# Maturing a Minibinder Against an HNH Endonuclease

The target is an HNH endonuclease from *Bradyrhizobium*, a member of a family of enzymes that cut nucleic acids. The binder is a 73-residue minibinder.

Target sequence: MSKTKHLLPPVEILREAFSIEPHEGRLIRRVATKHCAVGEEAGYSNSIGYRQVAFGGKIHSVHRIAWALYYGEHPAGEVDHINGDRSDNRLCNLRLATSSQNNQNRRLCSRNRSGVKGVFRVKQWNDGSIWRVSIGHSGSKYYIRHFHCFGQAVKHSREMRAKLHQEFARAA

Starting binder sequence: QESEEDRRIREEERRIFEEMERLLEEAESKREIYNIFPRNLDVPFYKEEAERRFDELLDRAEERMKEIKRRKQ

This is the structural model for those sequences.
Amino acid sequence: MSKTKHLLPPVEILREAFSIEPHEGRLIRRVATKHCAVGEEAGYSNSIGYRQVAFGGKIHSVHRIAWALYYGEHPAGEVDHINGDRSDNRLCNLRLATSSQNNQNRRLCSRNRSGVKGVFRVKQWNDGSIWRVSIGHSGSKYYIRHFHCFGQAVKHSREMRAKLHQEFARAA
Amino acid sequence: QESEEDRRIREEERRIFEEMERLLEEAESKREIYNIFPRNLDVPFYKEEAERRFDELLDRAEERMKEIKRRKQ
């Protein structure tokens, strides 16, 4: 019982089977099944509004898969829908219970397509997106990194910005 | 004139791009091509040149994916 309720397949396996865009929130099949073609939206809505998908012989919650694809790691707890729409699995609408990430995710749905300075989607392929993080270092030099996972790109951008801020304060 | 540190950075940039180009040439699936690009190294790059080179490599990767799709049809 406990091993199947919240046990997701490894993120690598999920990424082979599915893709998702943070600002669309639709889980898209990358591998055909008997009943579904590549490129079709995966999953169905249950009676209380959650999206679910059969995968690997088990039923999984789409919002938990979306979290894993967004952040590159399984969610550490329950994943909630901020606006109460249980079928809306955009990155900005998902939060961990008791996490302060809620307000940050809402801001990520704002003005530019990513909502985070220095984080850009540079490619959108059927296999997934490539996200670029550019962080100024000194003069014309920059750290440039690419990520499959938008959430990891955002996390990295903020961690590096905080690190550089601390290093500047110490040098002053 | 290029400093010793700048020379080391450019040498590391060259090595990184050569490795990605090799992996792209050797790739035989769309998944292998896709997995090249989270190859992140903690080396500062010259922004304009590095972004141009990454963008060119991404464009080549896209063309390679199309070639693989055509062969499987």

Every pose and every verdict below is computed from a modelled interface; nothing here is measured.

The site is mostly β-strand, running from Val122 to His148 of the target. It mixes greasy and aromatic surface (Trp125, Ile130, Tyr142, Ile144) with many basic residues (Lys123, Arg132, Lys141, Arg145). In the starting design, binder helix 2 brings Tyr34 and Phe37 to the Trp125 region. The following loop, residues 38 to 46, runs along the strands. Helix 3 adds Phe54 and Leu58 for packing, and Asp55, Asp59 and Glu62 for salt bridges.

Each mutant below changes two binder residues of the working design, the best design so far.

## 1. Lysine in place of Tyr34, proline in place of Asp42

The mutant with lysine in place of Tyr34 and proline in place of Asp42 is built from the starting design. Toward the target, it is predicted to be much the weaker binder, so the working design stays. Tyr34 packs on target Trp125, Asp127, Gly128, Ile130 and His148, and its side chain hydrogen-bonds to the backbone of Ser129. Asp42 forms a salt bridge with target Arg145. The model cannot place the mutant confidently. Losing the aromatic ring and the acid probably both matter, but their shares are unknown.

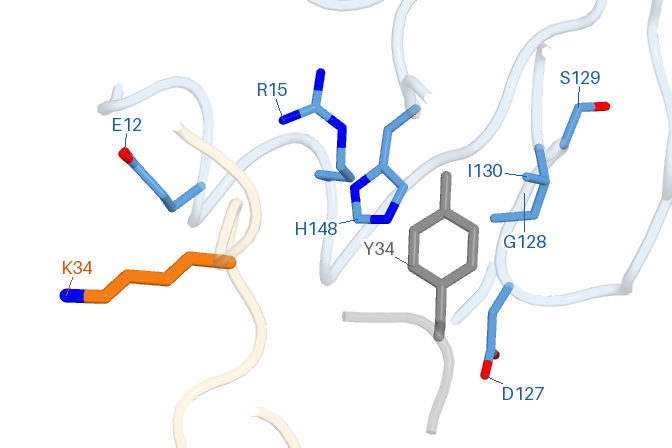
Lysine (orange) in place of the binder's Tyr34 (gray), near target residues Asp127, Ser129, Ile130 and His148 (blue). In every panel, a dashed line is a polar contact in that particular model; the text goes by what most predictions agree on, which may be fewer bonds.

## 2. Alanine in place of Leu41, asparagine in place of Phe45

Alanine in place of Leu41 with asparagine in place of Phe45 is predicted to weaken binding greatly. The working design is unchanged. Leu41 only grazes target Arg145, whereas Phe45 packs on target Ile144 and pairs backbone to backbone with Tyr142. No reliable pose emerges for the mutant. A likely reason is that polar asparagine is a poor partner for greasy Ile144.

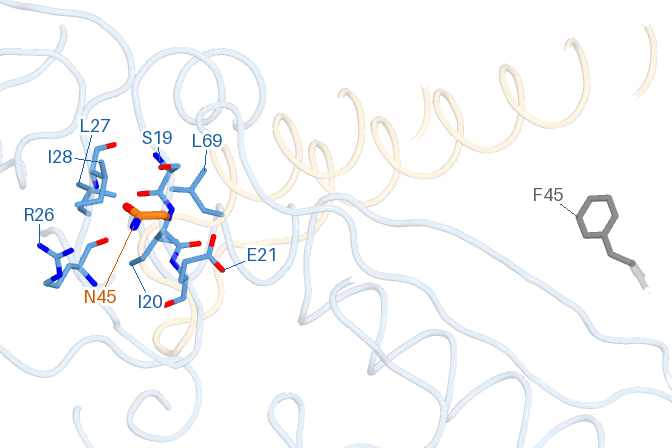
Asparagine in place of the binder's Phe45, drawn with target residues Ile20, Arg26, Leu27 and Leu69.

## 3. Alanine in place of Leu41, aspartate in place of Pro44

Let's talk about alanine in place of Leu41 together with aspartate in place of Pro44. The pair is predicted to hurt binding to the target badly, and the working design stands. Pro44 packs on target His137 and Tyr143, and Leu41 has only its light touch on Arg145. The mutant's own contacts can't be read with confidence. Aspartate probably gives up some of proline's nonpolar packing, though the pair doesn't isolate that effect.

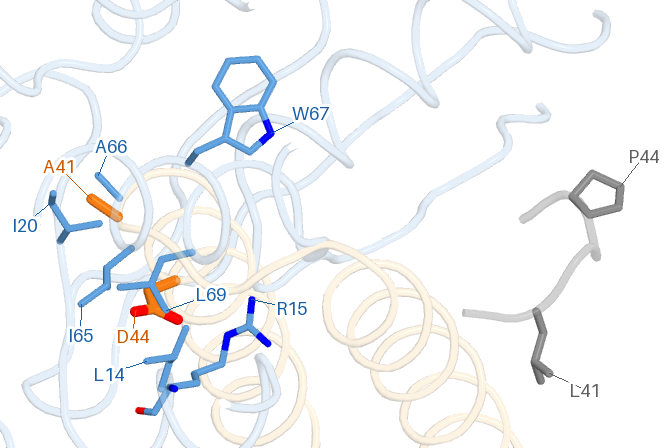
Aspartate in place of the binder's Pro44 and alanine in place of Leu41, with target residues Leu14, Ile20, Trp67 and Leu69.

## 4. Glutamate in place of Arg31, glutamine in place of Asp42

The predicted effect on binding of glutamate in place of Arg31 and glutamine in place of Asp42 is negative, plainly though not drastically. The working design remains. Arg31 sits close to target Arg30, a like charge, so an acid there looks attractive on paper. Asp42, however, has a salt bridge with target Arg145 that neutral glutamine cannot keep, which may outweigh any gain. The mutant's pose is too uncertain to settle this.

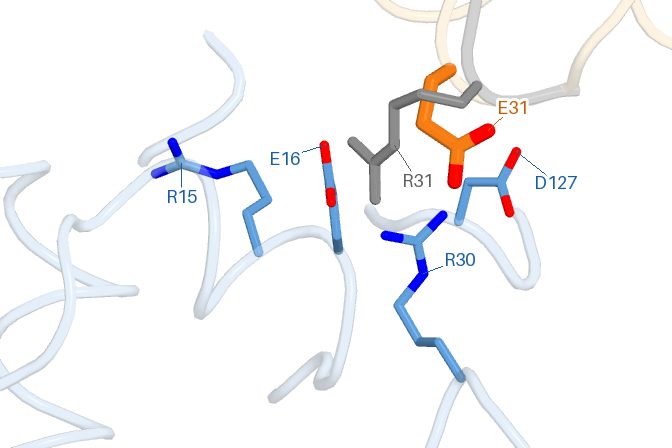
Glutamate in place of the binder's Arg31, near target residues Arg15, Glu16, Arg30 and Asp127.

## 5. Methionine in place of Val43, leucine in place of Phe45

In terms of binding the target, methionine in place of Val43 with leucine in place of Phe45 presumably makes the binder superior to the working design, by a plain margin. Both substitutions are carried forward. Leu45 keeps the backbone pairing with target Tyr142 but loses Phe45's packing on Ile144. Position 43 touches the target only lightly before and after. Meanwhile the neighboring Pro44 gains packing on target Lys141 and Tyr142. Perhaps the smaller leucine lets the loop settle closer, but the pair can't be separated.

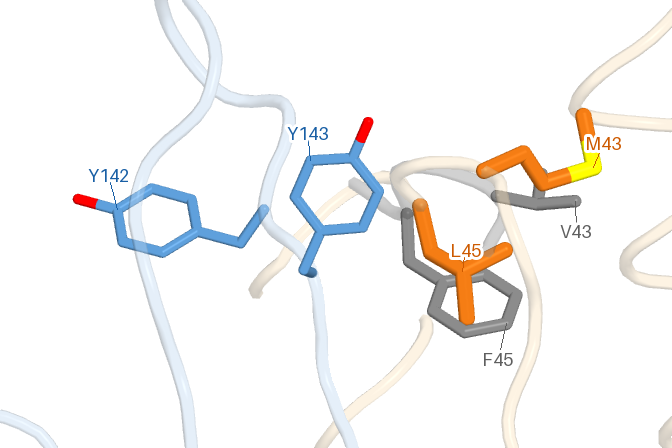
Leucine in place of the binder's Phe45 and methionine in place of Val43, near target residues Tyr142 and Tyr143.

## 6. Histidine in place of Tyr46, valine in place of Arg53

Applied to the working design, histidine in place of Tyr46 and valine in place of Arg53 are predicted to favor binding, again plainly. Both join the working design. Tyr46 packs on target Lys141, while His46 merely brushes Ser140 and Lys141. Position 53, on helix 3, has no steady target contact either way. Leu45 now packs on target Ile144, restoring a contact Phe45 once made. That is the only visible gain, and the contacts don't fully explain the result.

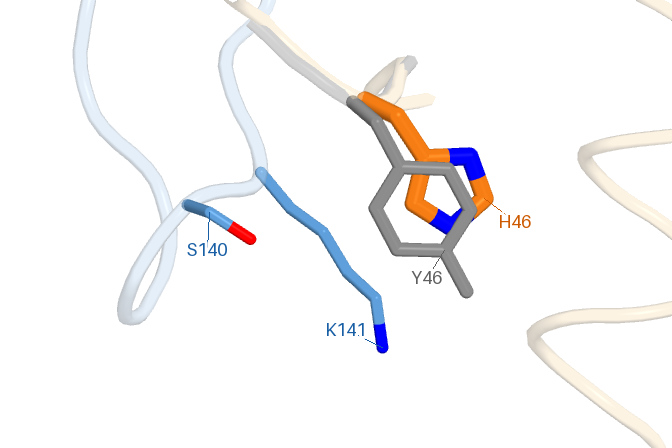
Histidine in place of the binder's Tyr46, near target residues Ser140 and Lys141.

## 7. Leucine in place of His46, leucine in place of Glu48

The mutant with leucine in place of both His46 and Glu48 is built from the working design. Toward the target, it is predicted to be much the weaker binder, and it is set aside. The new leucines find only light contacts around target Ser140 and Tyr142. Elsewhere, Leu58 and Glu62 lose their packing on target Trp125. The likely lesson is that added greasiness at this polar edge doesn't repay lost contact with the tryptophan.

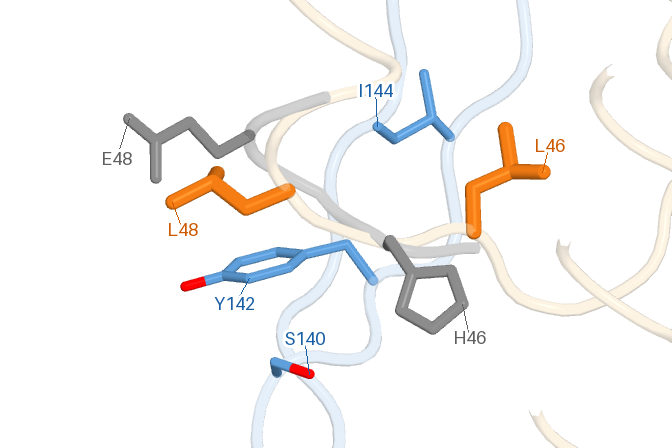
Leucine in place of the binder's His46 and Glu48, near target residues Ser140, Tyr142 and Ile144.

## 8. Tyrosine in place of Pro38, aspartate in place of Glu62

Tyrosine in place of Pro38 with aspartate in place of Glu62 is predicted to weaken binding greatly, leaving the working design as it is. Locally, little seems wrong: Tyr38 still packs on target His148 and adds a hydrogen bond to Asp127, while Asp62 keeps the salt bridge with Lys123. But the whole pose shifts. Tyr34 loses its packing on Gly128 and its hydrogen bond to the Ser129 backbone, and Ile9 leaves Lys141. Bulky tyrosine may force the shift, at a cost greater than Leu41's new packing returns.

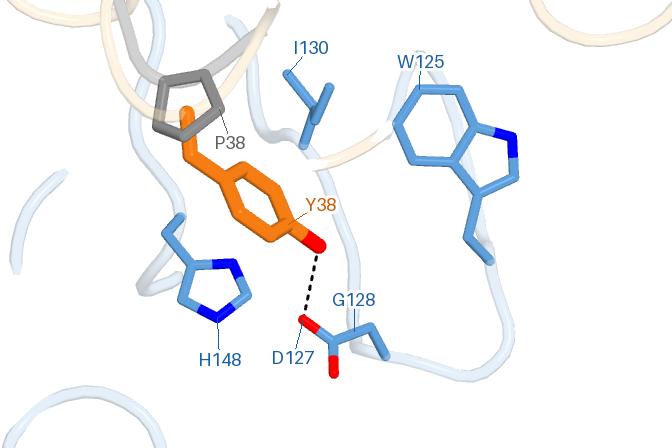
Tyrosine in place of the binder's Pro38, near target residues Trp125, Asp127, Ile130 and His148.

## 9. Glutamate in place of Asn40, serine in place of Lys47

Let's talk about glutamate in place of Asn40 and serine in place of Lys47. Together they are predicted to hurt binding to the target badly, so neither is kept. Asn40 packs on target Arg145, and its side chain hydrogen-bonds to the backbone of His146. Lys47 packs on target Tyr142 and pairs backbone to backbone with Ser140. The mutant has no trustworthy pose. Serine is probably too short to cover Tyr142 as lysine does.

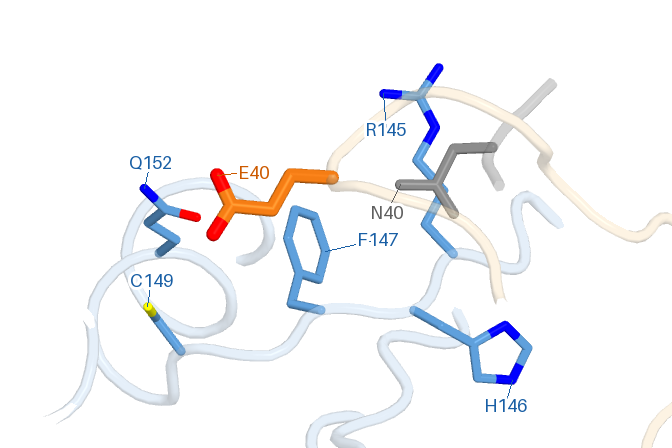
Glutamate in place of the binder's Asn40, near target residues Arg145, His146 and Phe147.

## 10. Asparagine in place of Leu45, leucine in place of His46

The predicted effect on binding of asparagine in place of Leu45 and leucine in place of His46 is strongly negative. The working design holds. Leu45 packs on target Ile144, and His46 lightly touches Ser140 and Lys141. The modelled placement is unreliable, but replacing a greasy side chain with a polar one against Ile144 is a plausible cause, as it was for asparagine in place of Phe45.

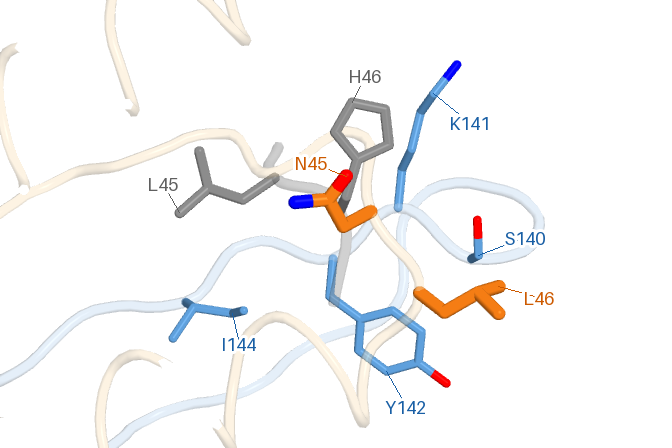
Asparagine in place of the binder's Leu45 and leucine in place of His46, near target residues Ser140, Lys141, Tyr142 and Ile144.

## 11. Proline in place of Lys30, arginine in place of Leu58

In terms of binding the target, proline in place of Lys30 with arginine in place of Leu58 presumably makes the binder far inferior to the working design, which is retained. Lys30 has only slight contact with target Asp127. Leu58 sits among target Val122, Lys123, Trp125 and Ile130. No dependable pose is available, but arginine probably suffers there by bringing a positive charge to a greasy patch beside Lys123.

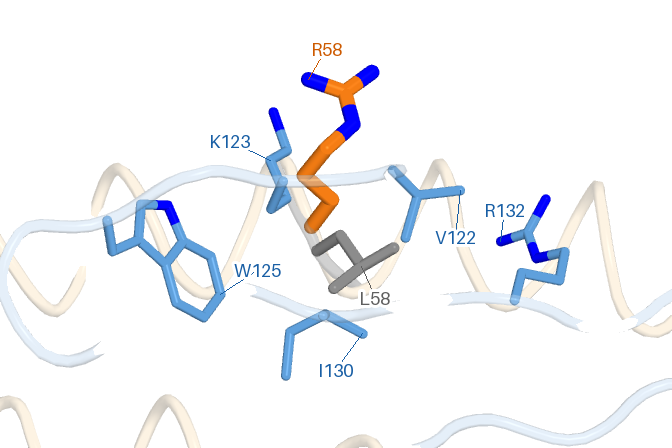
Arginine in place of the binder's Leu58, near target residues Val122, Lys123, Trp125 and Ile130.

## 12. Arginine in place of Lys30, serine in place of Ala61

Applied to the working design, arginine in place of Lys30 and serine in place of Ala61 are predicted to disfavor binding, by a plain margin. The working design stays. Arg30 does gain a salt bridge with target Asp127, and Ser61 still packs on Trp125. Yet Tyr34 now hydrogen-bonds to Asp127 and gives up its packing on Gly128 and its bond to the Ser129 backbone. The new salt bridge may come at Tyr34's expense.

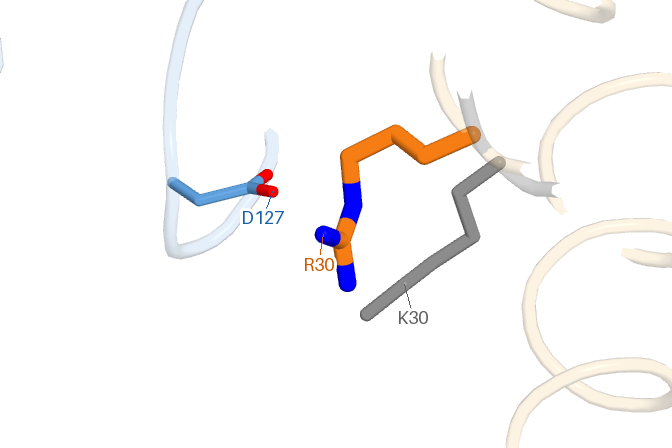
Arginine in place of the binder's Lys30, near target residue Asp127.

## 13. Arginine in place of Asp6, asparagine in place of Tyr34

The mutant with arginine in place of Asp6 and asparagine in place of Tyr34 is built from the working design. Toward the target, it is predicted to be much the weaker binder, and it goes no further. Asp6, on helix 1, forms a salt bridge with target Lys141; arginine would set like charges against each other. Asparagine also lacks Tyr34's ring. With no firm pose, the two losses can't be weighed separately.

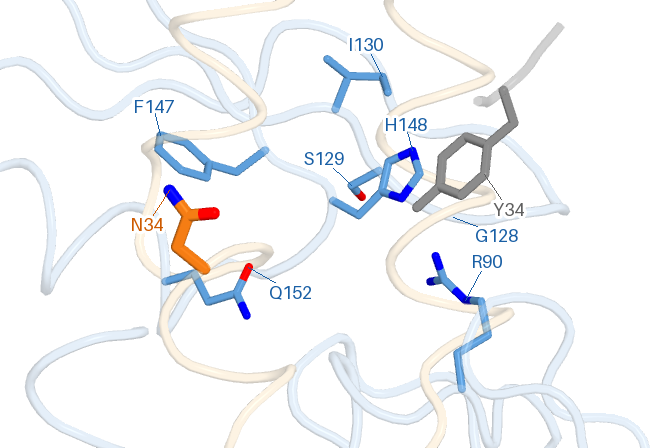
Asparagine in place of the binder's Tyr34, near target residues Gly128, Ser129, Ile130 and His148.

## 14. Tyrosine in place of Phe54, aspartate in place of Glu62

Tyrosine in place of Phe54 with aspartate in place of Glu62 is predicted to weaken binding greatly. The working design is kept. Phe54 packs on target Ile144 and His146; Glu62 packs on Trp125 and bridges to Lys123. Both changes look mild, and the mutant's pose is unclear. Tyrosine's added hydroxyl may sit poorly against Ile144, but the contacts don't really explain so large a drop.

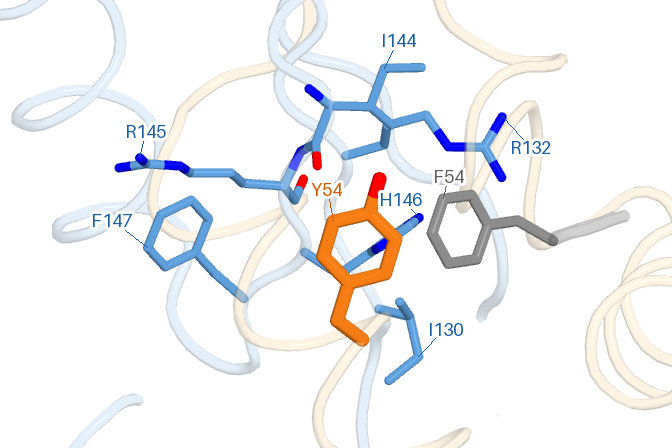
Tyrosine in place of the binder's Phe54, near target residues Ile130, Arg132, Ile144 and His146.

## 15. Lysine in place of Tyr34, aspartate in place of Pro44

Let's talk about lysine in place of Tyr34 and aspartate in place of Pro44. The pair is predicted to hurt binding to the target badly, and the working design carries on. Pro44 now packs on target His137, Lys141, Tyr142 and Tyr143, so more is at stake there than in the starting design. The model offers no clear pose. Lysine probably can't replace Tyr34's aromatic packing.

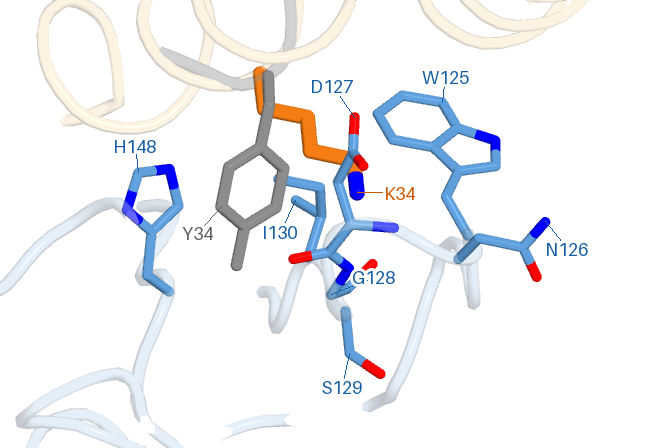
Lysine in place of the binder's Tyr34, near target residues Trp125, Asp127, Ser129 and His148.

## 16. Glutamine in place of Tyr34, tyrosine in place of Pro38

The predicted effect on binding of glutamine in place of Tyr34 and tyrosine in place of Pro38 is strongly negative. The working design is untouched. Here the pose is readable: Gln34 keeps packing on target Trp125 and hydrogen-bonds to Asp127, but loses Gly128, Ile130 and His148. Tyr38 packs on Trp125 and His148. The pose shifts, and Asp6 loses its salt bridge with Lys141. One polar bond probably can't stand in for the broad contact of an aromatic ring.

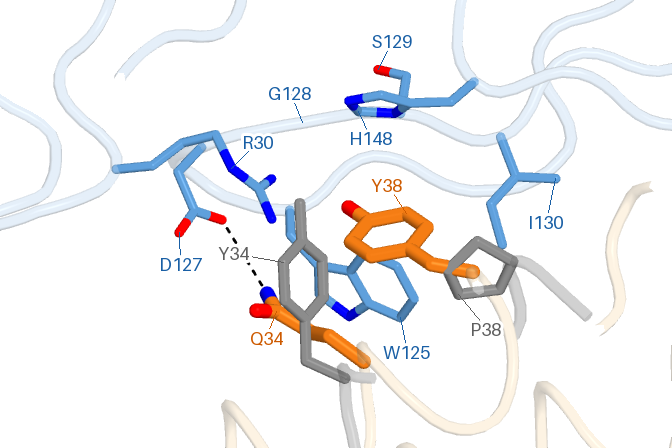
Glutamine in place of the binder's Tyr34 and tyrosine in place of Pro38, near target residues Trp125, Asp127, Ser129 and His148.

## 17. Arginine in place of Tyr34, arginine in place of Asp55

In terms of binding the target, arginine in place of both Tyr34 and Asp55 presumably makes the binder far inferior to the working design, which is not replaced. Asp55 forms a salt bridge with target Arg132, so arginine there likely turns attraction into repulsion. Tyr34's many contacts are at risk too, and the mutant's pose is not resolved.

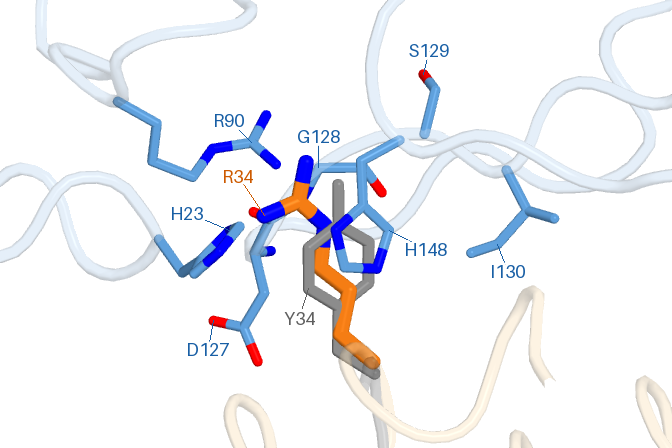
Arginine in place of the binder's Tyr34, near target residues Asp127, Ser129, Ile130 and His148.

## The best design

The best design overall is the mutant from trial 6. It differs from the start by methionine at 43, leucine at 45, histidine at 46 and valine at 53, and is predicted to bind far better than the starting design.

Final binder sequence: QESEEDRRIREEERRIFEEMERLLEEAESKREIYNIFPRNLDMPLHKEEAERVFDELLDRAEERMKEIKRRKQ

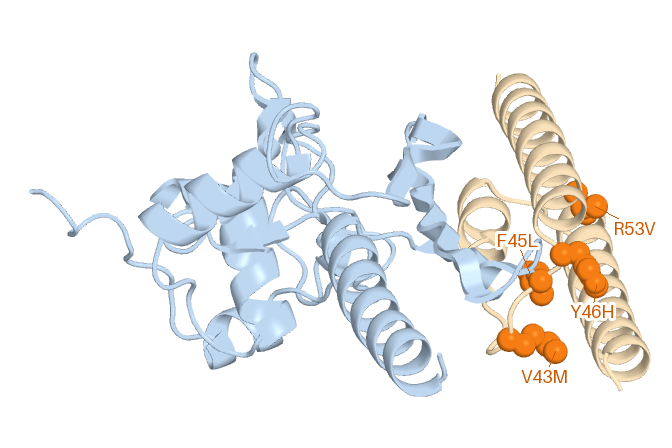
The whole final complex, with the target in pale blue, the binder in pale orange and the side chains that differ from the start as orange spheres.

## What this target wants from a binder

The predictions favor an aromatic side chain at position 34, set against target Trp125, Ile130 and His148. Lysine, asparagine, glutamine and arginine all fare far worse there, though always alongside a second substitution.

Position 45 favors a greasy side chain facing Ile144: leucine does well, and asparagine fails in both pairings. Leucine at 58 and phenylalanine at 54 also appear worth keeping, and so does proline at 38 and 44, with less certainty because each was changed only in company.

The target's basic residues call for acids: Asp6 toward Lys141, Asp42 toward Arg145, Asp55 toward Arg132, and Asp59 and Glu62 toward Lys123. Position 59 is never tested, and shortening Glu62 to aspartate appears only in poor pairs.

At position 46, histidine looks better than leucine. What to avoid is positive charge at the acidic positions or at 58, polar side chains against Ile144, and any new contact that pulls Tyr34 out of place.